# Nanobody design against an anti-sigma factor antagonist

The target is an anti-sigma factor antagonist from Actinomycetota.

Target sequence: MAIEFGIKDRSVGADTHVVSVSGEVDLFTAPTFKQRVMAPIAAGVEHVVVDLTEATFVDSSSLGVLIGAHRRLKSRGGRLVVACNNEAIVKTFRITGLDGVFRLVDSVEAALGEGAEAA

Starting nanobody sequence: QVQLQESGGGLVQAGSSLRLACAATGSDFDLDLLGWYRQAPGKQRGMVAIILGEDLEFYADSVKGRFTISRDNAKNTVYLQMNSLKPEDTATYYCHAMLKGPGSPRKQHDNYWGQGTQVTVSS

Co-folded model of the target and the binder:
Amino acid sequence: MAIEFGIKDRSVGADTHVVSVSGEVDLFTAPTFKQRVMAPIAAGVEHVVVDLTEATFVDSSSLGVLIGAHRRLKSRGGRLVVACNNEAIVKTFRITGLDGVFRLVDSVEAALGEGAEAA
Amino acid sequence: QVQLQESGGGLVQAGSSLRLACAATGSDFDLDLLGWYRQAPGKQRGMVAIILGEDLEFYADSVKGRFTISRDNAKNTVYLQMNSLKPEDTATYYCHAMLKGPGSPRKQHDNYWGQGTQVTVSS
Repeated sequence: MAIEFGIKDRSVGADTHVVSVSGEVDLFTAPTFKQRVMAPIAAGVEHVVVDLTEATFVDSSSLGVLIGAHRRLKSRGGRLVVACNNEAIVKTFRITGLDGVFRLVDSVEAALGEGAEAA
Repeated sequence: QVQLQESGGGLVQAGSSLRLACAATGSDFDLDLLGWYRQAPGKQRGMVAIILGEDLEFYADSVKGRFTISRDNAKNTVYLQMNSLKPEDTATYYCHAMLKGPGSPRKQHDNYWGQGTQVTVSS
């Protein structure tokens, strides 16, 4: 049963923005996903959490959004953290080596705590 | 069933260029993500470059500015242009393809690897 695509986002403190995605990110939905991820970065947010815990599938378009966000944030000392516990999606990050590029954790709570417990 | 075949490796001197090619055959599946990975003896396989869709490229820091990944969708082929080669680029280079498998609903990607091509860069 397909979960409807949805995006919700919120600010956490002064420096962190969480973008939560449900359902499948595909060619139709990737532009919306990109806008919602890139807007806080353009506004100067230093830390972005992309919450994929309710996502059911990602394709290359969504990985491209994450790569673009990572580049923008890294270039100015910020960071991208991806929260995901779907085994197939996590496997995709692992096989491609993107788990060595993105900070990958299994929940939003962990993503928000990782900034405090770095190293 | 996708088969990946790398070509273009060899022995060259530092400062030389090589172009690797990886041809995908055996399926009508759209290629979702393509990449080059390398493994030197005693080291783990690492990402060198990936290409998503038509022209979104991402590179390991160690090759940025020297290597260029590209694809020819008509031939289902991905290339790695390697310029200004250094001895530390010596490795077996592997091609990888990720395809969206058939069917719905939620599914895993299918992943395919080539057998590798050796690149050796001497001082």

Every structure and binding effect described here is a computational prediction, not a measurement.

## The CDR contact surface

The first mutant carries His96→Ser and His109→Ile in the binder's CDR3. His96 rests on target Ile95, while His109 lies against target Phe57 and hydrogen-bonds to the target's Val58 backbone. From what the model says, the pair likely diminishes binding greatly. Ser96 has no lasting contact and Ile109 meets only target Asp59, so lost packing and hydrogen bonding may both matter. The starting design remains the current lead.

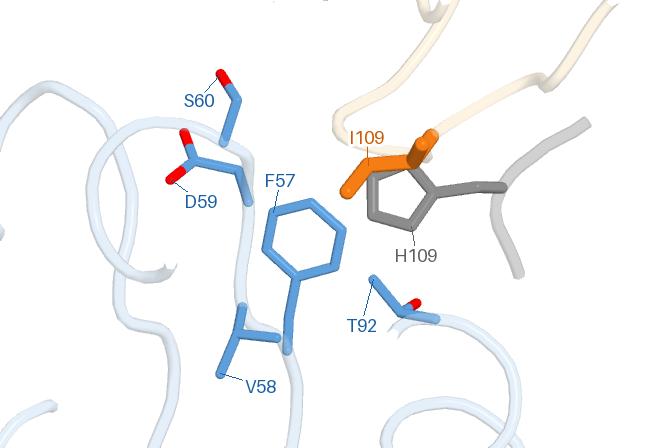
His109→Ile with target Phe57, Val58 and Asp59, showing the old side chain in gray, the new in orange and target residues in blue. Each close-up shows one of several predicted models, with close polar atoms joined by dashes; the text counts only contacts that most of the models share.

The next mutant combines Gly53→Ala, Glu57→Thr and Leu99→Val. In CDR2, Gly53 grazes target Ser60 and the Glu57 backbone bonds to target Arg71; Leu99 has no stable contact. Against the current lead, predicted binding is stronger, and all three mutations are carried forward. Ala53 bonds through its backbone to target Ser60 and packs against target Ser61, while binder Lys107 gains a salt bridge to target Asp26. Contacts at positions 57 and 99 are unchanged, making alanine a plausible but unproven source of the gain.

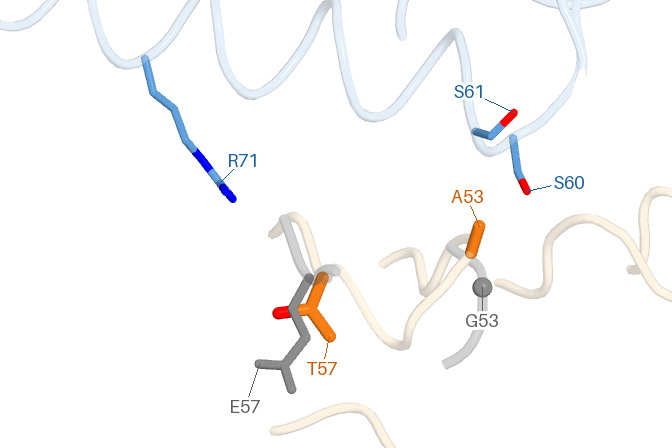
Gly53→Ala and Glu57→Thr with target Ser60, Ser61 and Arg71.

Ile50→Val, Leu56→Ile and Met98→Arg replace residues touching target Leu98, Gly64 and Thr92, respectively. The model says they greatly weaken the interface. Ile56 keeps its contact and Arg98 adds hydrogen bonds to target Val58 and Thr92, but Val50 trades target Leu98 for Thr96, and binder Tyr37 loses its hold on that threonine. The new polar contacts apparently cannot repay the disturbed packing.

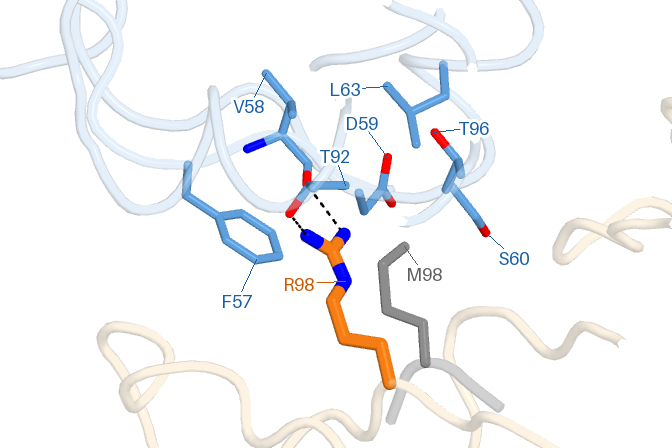
Met98→Arg with target Val58, Thr92 and Thr96.

Phe58→Ala and Lys100→Ile replace a ring lying on target Ile67, Leu98 and Val101 and a lysine paired with target Asp59. Under these mutations, the interface is predicted to become much weaker. Ala58 only brushes target Val101, and Ile100 touches target Asp59 without a salt bridge. Losing either the hydrophobic cover or the charge pairing could be costly.

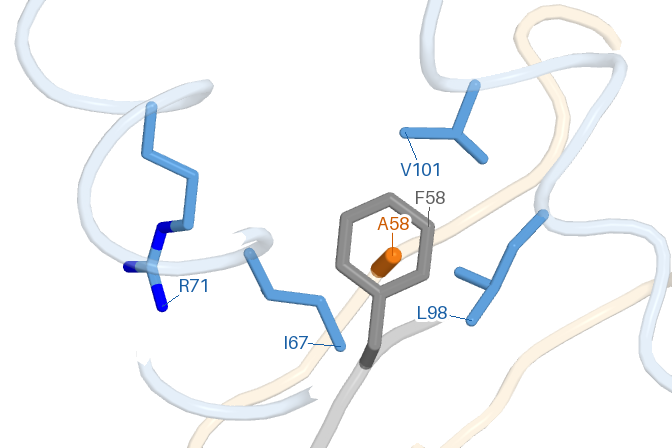
Phe58→Ala with target Ile67, Arg71, Leu98 and Val101.

Asp32→Arg, His96→Leu and Met98→Ser come together. Asp32 in CDR1 hydrogen-bonds to target Ser60 beside the like charge of target Asp59; His96 and Met98 touch target Ile95 and Thr92. Modeling suggests a large loss of affinity. The binder cannot be placed reliably, so there are no new contacts to explain the result.

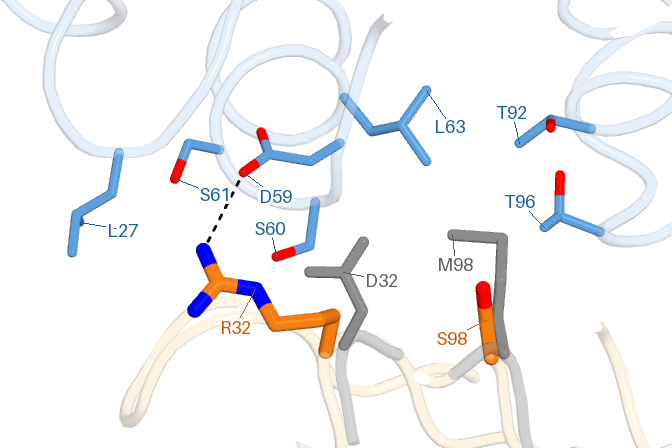
Asp32→Arg and Met98→Ser with target Asp59, Ser60 and Thr92.

## The target's helical face

Ile50→Met changes the residue against target Leu98, and Pro102→Arg changes one with no lasting contact. Incorporating both is expected to boost affinity, and this mutant becomes the current lead. Met50 spans target Thr96 and Leu98, suggesting that a longer, flexible hydrophobic chain suits the patch. Arg102 makes no stable contact, but binder Arg106 gains salt bridges to target Glu24 and Asp26 as binder Lys107 releases the latter. Either mutation could be responsible.

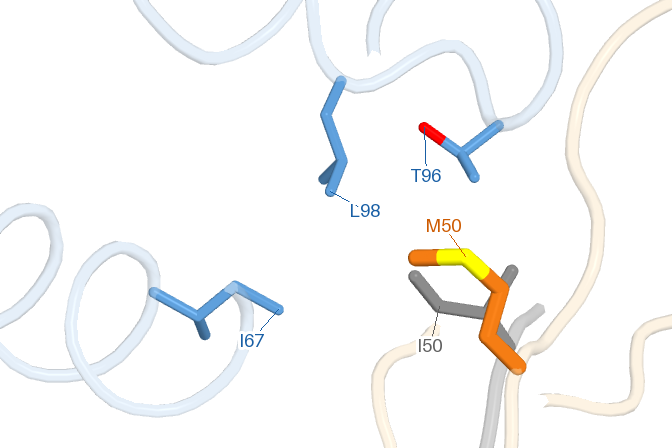
Ile50→Met with target Ile67, Thr96 and Leu98.

Leu33→Ile, Met98→Leu and Lys107→Pro alter residues touching target Ser60, Thr92 and, faintly, Phe57. From what the model says, binding likely falls sharply. Ile33 and Pro107 keep similar contacts, but Leu98 hardly reaches target Thr92, and binder Arg106 stops packing against target Glu24. Leucine's shorter reach may contribute, though its effect is not isolated.

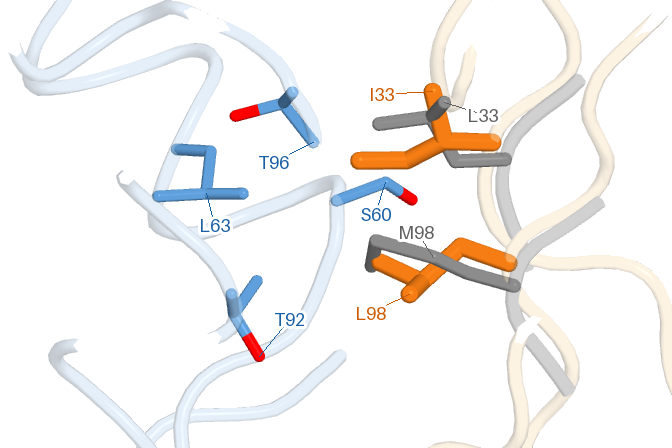
Leu33→Ile and Met98→Leu with target Ser60, Leu63, Thr92 and Thr96.

Another mutant joins Phe58→Ala, Lys107→Pro and Asn111→Ser. Phe58 covers target Ile67, Arg71, Leu98 and Val101, Lys107 skims target Phe57, and Asn111 rests on target Ile95. Compared with the current lead, modeled binding is much weaker. The binder shifts, and all three new residues make only glancing contact. Both mutants containing Ala58 fare badly, which suggests that this hydrophobic patch needs a large side chain.

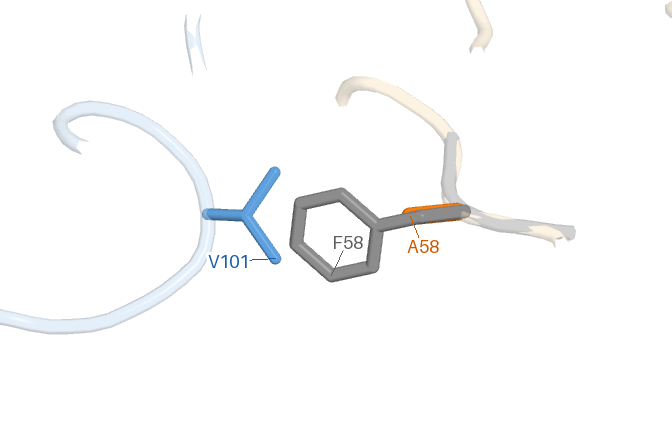
Phe58→Ala with target Val101, the old binder superimposed on the new pose.

## CDR3 beside target Phe57

Leu33→Ile is next paired with Gln108→Tyr. Leu33 touches target Ser60; Gln108 fits against target Phe57, Ala88 and Ile89 and bonds to the target's Val58 backbone. The model says the pair weakens the interface. Ile33 keeps its contact, but Tyr108 merely grazes target Phe57, and binder Arg106 leaves target Glu24. A rigid ring probably cannot reproduce the fit of glutamine's slender chain and amide.

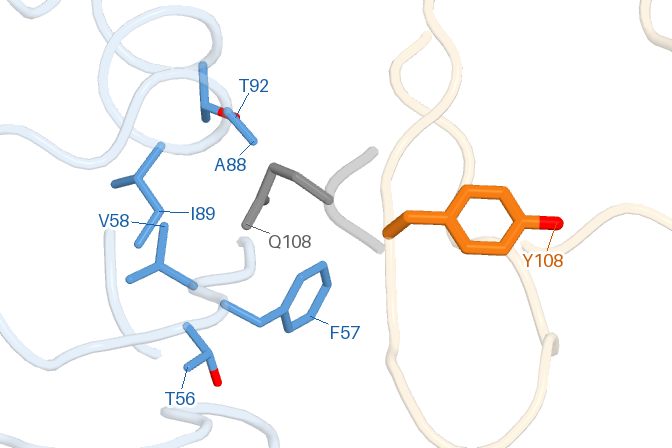
Gln108→Tyr with target Phe57, Val58, Ala88 and Ile89.

Glu54→Asp, Pro105→Leu and Gln108→Arg change that same glutamine and two residues that lightly touch target Leu27 and Met1. Under these mutations, the computed interface becomes weaker. Asp54 and Leu105 have no lasting contacts, and Arg108 only skims target Phe57. Losing the glutamine's packing and hydrogen bond is again a likely cause, though binder Ala53 also lets go of target Ser60.

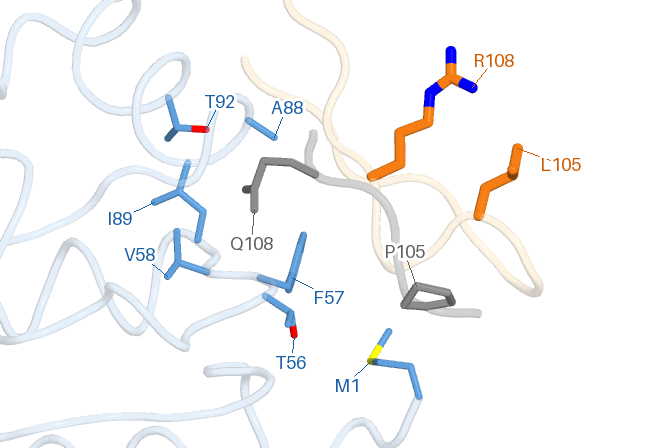
Gln108→Arg and Pro105→Leu with target Met1, Phe57, Val58 and Ile89.

Leu56→Val, Pro105→Gly and Lys107→Pro replace a residue packed against target Gly64 and two that graze target Met1 and Phe57. Modeling suggests that the binder roughly retains its affinity, and the current lead stays. Val56 loosens its contact and binder Arg106 leaves target Glu24, while Pro107 settles against target Glu24 and Phe57. These changes may offset each other, or may simply matter little.

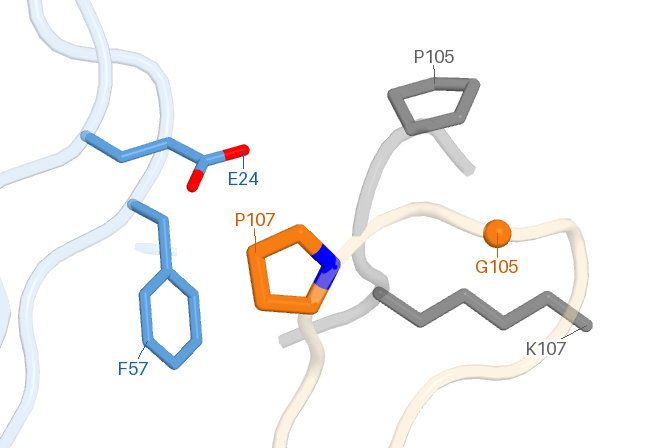
Lys107→Pro and Pro105→Gly with target Glu24 and Phe57, the old binder superimposed on the new pose.

## Around target Asp59 and Ser60

Asp32→Asn, Leu52→His and His109→Asn form the next mutant. Asp32 bonds to both the side chain and backbone of target Ser60, Leu52 lies on target Ser60, Leu63 and Ile67, and His109 meets target Phe57 and Asp59. Incorporating them is predicted to reduce affinity greatly. The binder shifts, and Asn32 keeps only part of the bonding network. His52 and Asn109 bond to the target backbone at Ser60 and Val58, but His52 gives up leucine's hydrophobic contacts, probably a poor exchange.

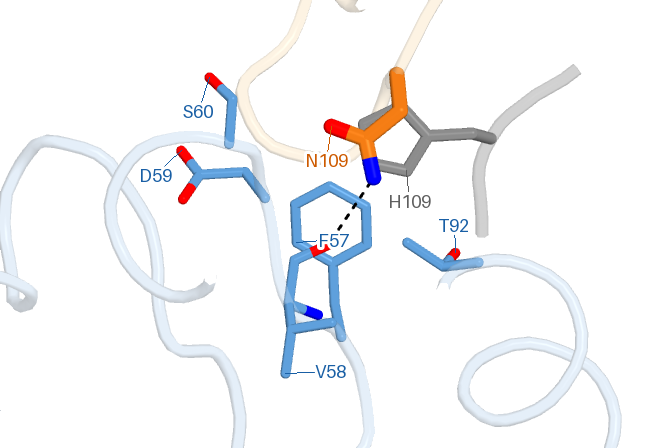
His109→Asn with target Phe57, Val58 and Asp59.

Asp32→His, Leu52→Ile and Ala53→Gln change three residues that all contact target Ser60. From what the model says, they likely diminish binding. His32 and Gln53 barely reach that serine and lose their hydrogen bonds, while Ile52 loses target Leu63 and Ile67. The site seems to accommodate larger or differently branched side chains poorly.

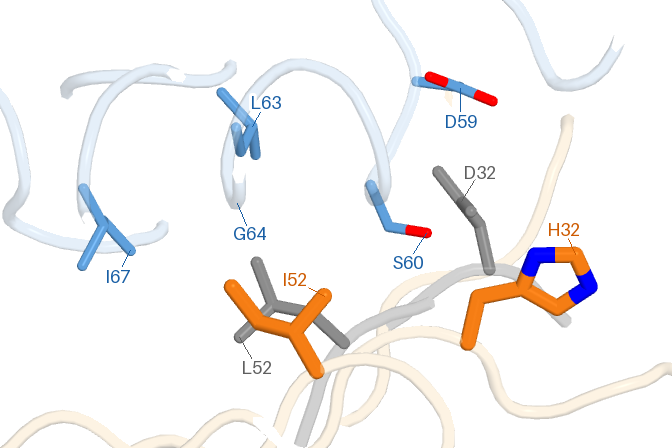
Leu52→Ile and Asp32→His with target Ser60, Leu63 and Ile67.

Asp32→Glu, Ala53→Arg and His109→Tyr enlarge two partners of target Ser60 and the residue on target Phe57 and Asp59. Against the current lead, predicted binding is far weaker. Tyr109 keeps its packing and adds a bond to the target's Ser60 backbone, but Glu32 loses its own bond to that backbone and Arg53 hardly touches the serine. Preserving the charge at position 32 is not enough in this combination, so length may matter.

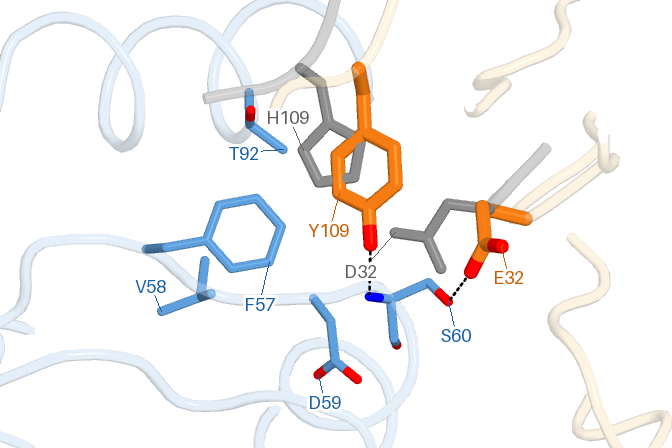
His109→Tyr and Asp32→Glu with target Phe57, Asp59 and Ser60.

Leu33→Ile and Lys107→Pro now appear as a pair, replacing a contact with target Ser60 and a faint one with target Phe57. The model says they weaken the interface greatly. Ile33 adds target Thr96 and Pro107 packs against target Glu24 and Phe57, but binder Tyr37 loses its bond to the target's Thr96 backbone. Every mutant with Ile33 fares worse, whereas Pro107 is tolerated once, so isoleucine's branching near the backbone is the likelier problem.

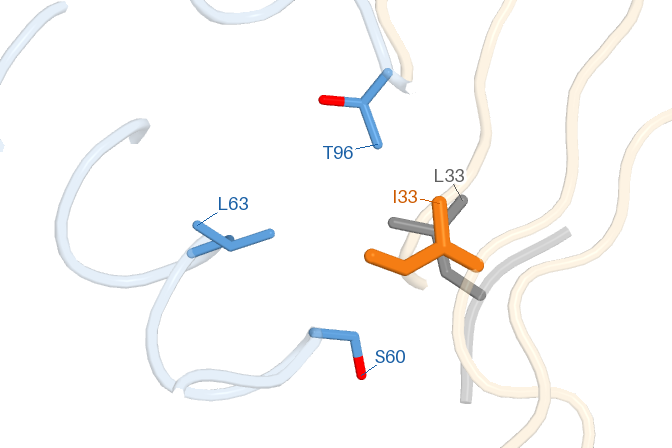
Leu33→Ile with target Ser60, Leu63 and Thr96.

Asp32→Asn and Ala53→Thr change only the residues that hydrogen-bond to target Ser60. Under this pair, the interface is expected to become much weaker. The binder shifts, Asn32 touches the serine without bonding, Thr53 has no stable contact, and binder Leu52 leaves target Leu63 and Ile67. This polar site probably helps position the neighboring hydrophobic contacts.

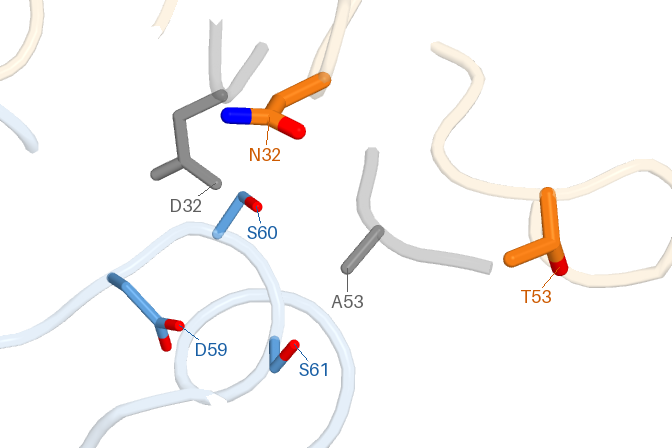
Asp32→Asn and Ala53→Thr with target Asp59, Ser60 and Ser61.

Leu52→Ile, Gln108→Ile and His109→Gln alter the leucine on target Ser60, Leu63 and Ile67 and two residues along target Phe57 to Asp59. Modeling suggests that the binder loses affinity. Ile52 misses target Ile67, and Ile108 only brushes target Phe57. Gln109 keeps the histidine's packing and takes over the bond to target Val58, which apparently does not make up for the lost contacts.

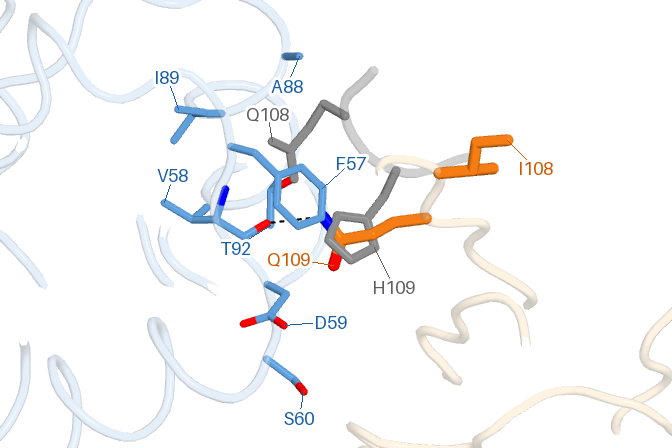
His109→Gln and Gln108→Ile with target Phe57, Val58, Asp59 and Ile89.

## The whole interface

The best design carries Ile50→Met, Gly53→Ala, Glu57→Thr, Leu99→Val and Pro102→Arg. It has a confidently modeled interface and is predicted to bind far better than the starting nanobody.

Final sequence: QVQLQESGGGLVQAGSSLRLACAATGSDFDLDLLGWYRQAPGKQRGMVAMILAEDLTFYADSVKGRFTISRDNAKNTVYLQMNSLKPEDTATYYCHAMVKGRGSPRKQHDNYWGQGTQVTVSS

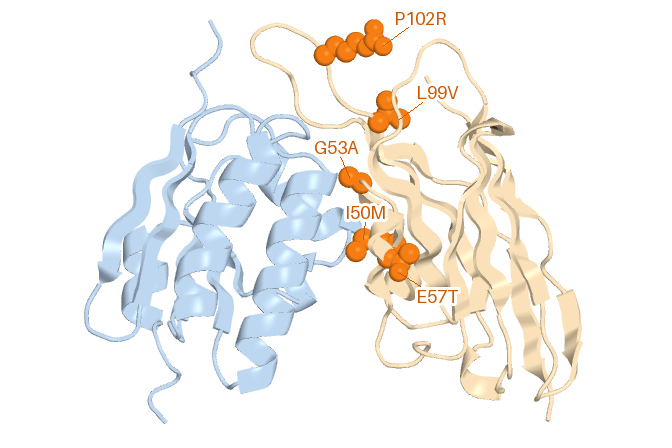
The final complex, with the target in pale blue, the binder in pale orange and side chains that differ from the start as orange spheres.

The predictions favor a compact, hydrogen-bonded fit around target Ser60, supplied by binder Asp32 and Ala53, with leucine kept at position 33. Aspartate appears preferred despite the nearby like charge of target Asp59. On the target's helices, they favor substantial hydrophobic side chains: binder Met50, Leu52 and Phe58 cover target Leu63, Ile67, Thr96, Leu98 and Val101. Binder Tyr37 bonds to the target's Thr96 backbone, and binder His96, Met98 and Asn111 cover target Thr92 and Ile95.

Along the target's loops, the predictions favor binder Gln108 for its packing and backbone hydrogen bond, with His109 beside it. Positive side chains, binder Lys100 and Arg106, pair with target Asp59, Glu24 and Asp26. Binder positions 56, 105 and 107 show some room for change.

The predictions argue against enlarging binder residues 32 or 53, placing isoleucine at 33 or 52, trimming Phe58, or replacing Gln108. Because the mutations always come in groups, these preferences are inferences, but across several mutants a new hydrogen bond fails to compensate for lost packing.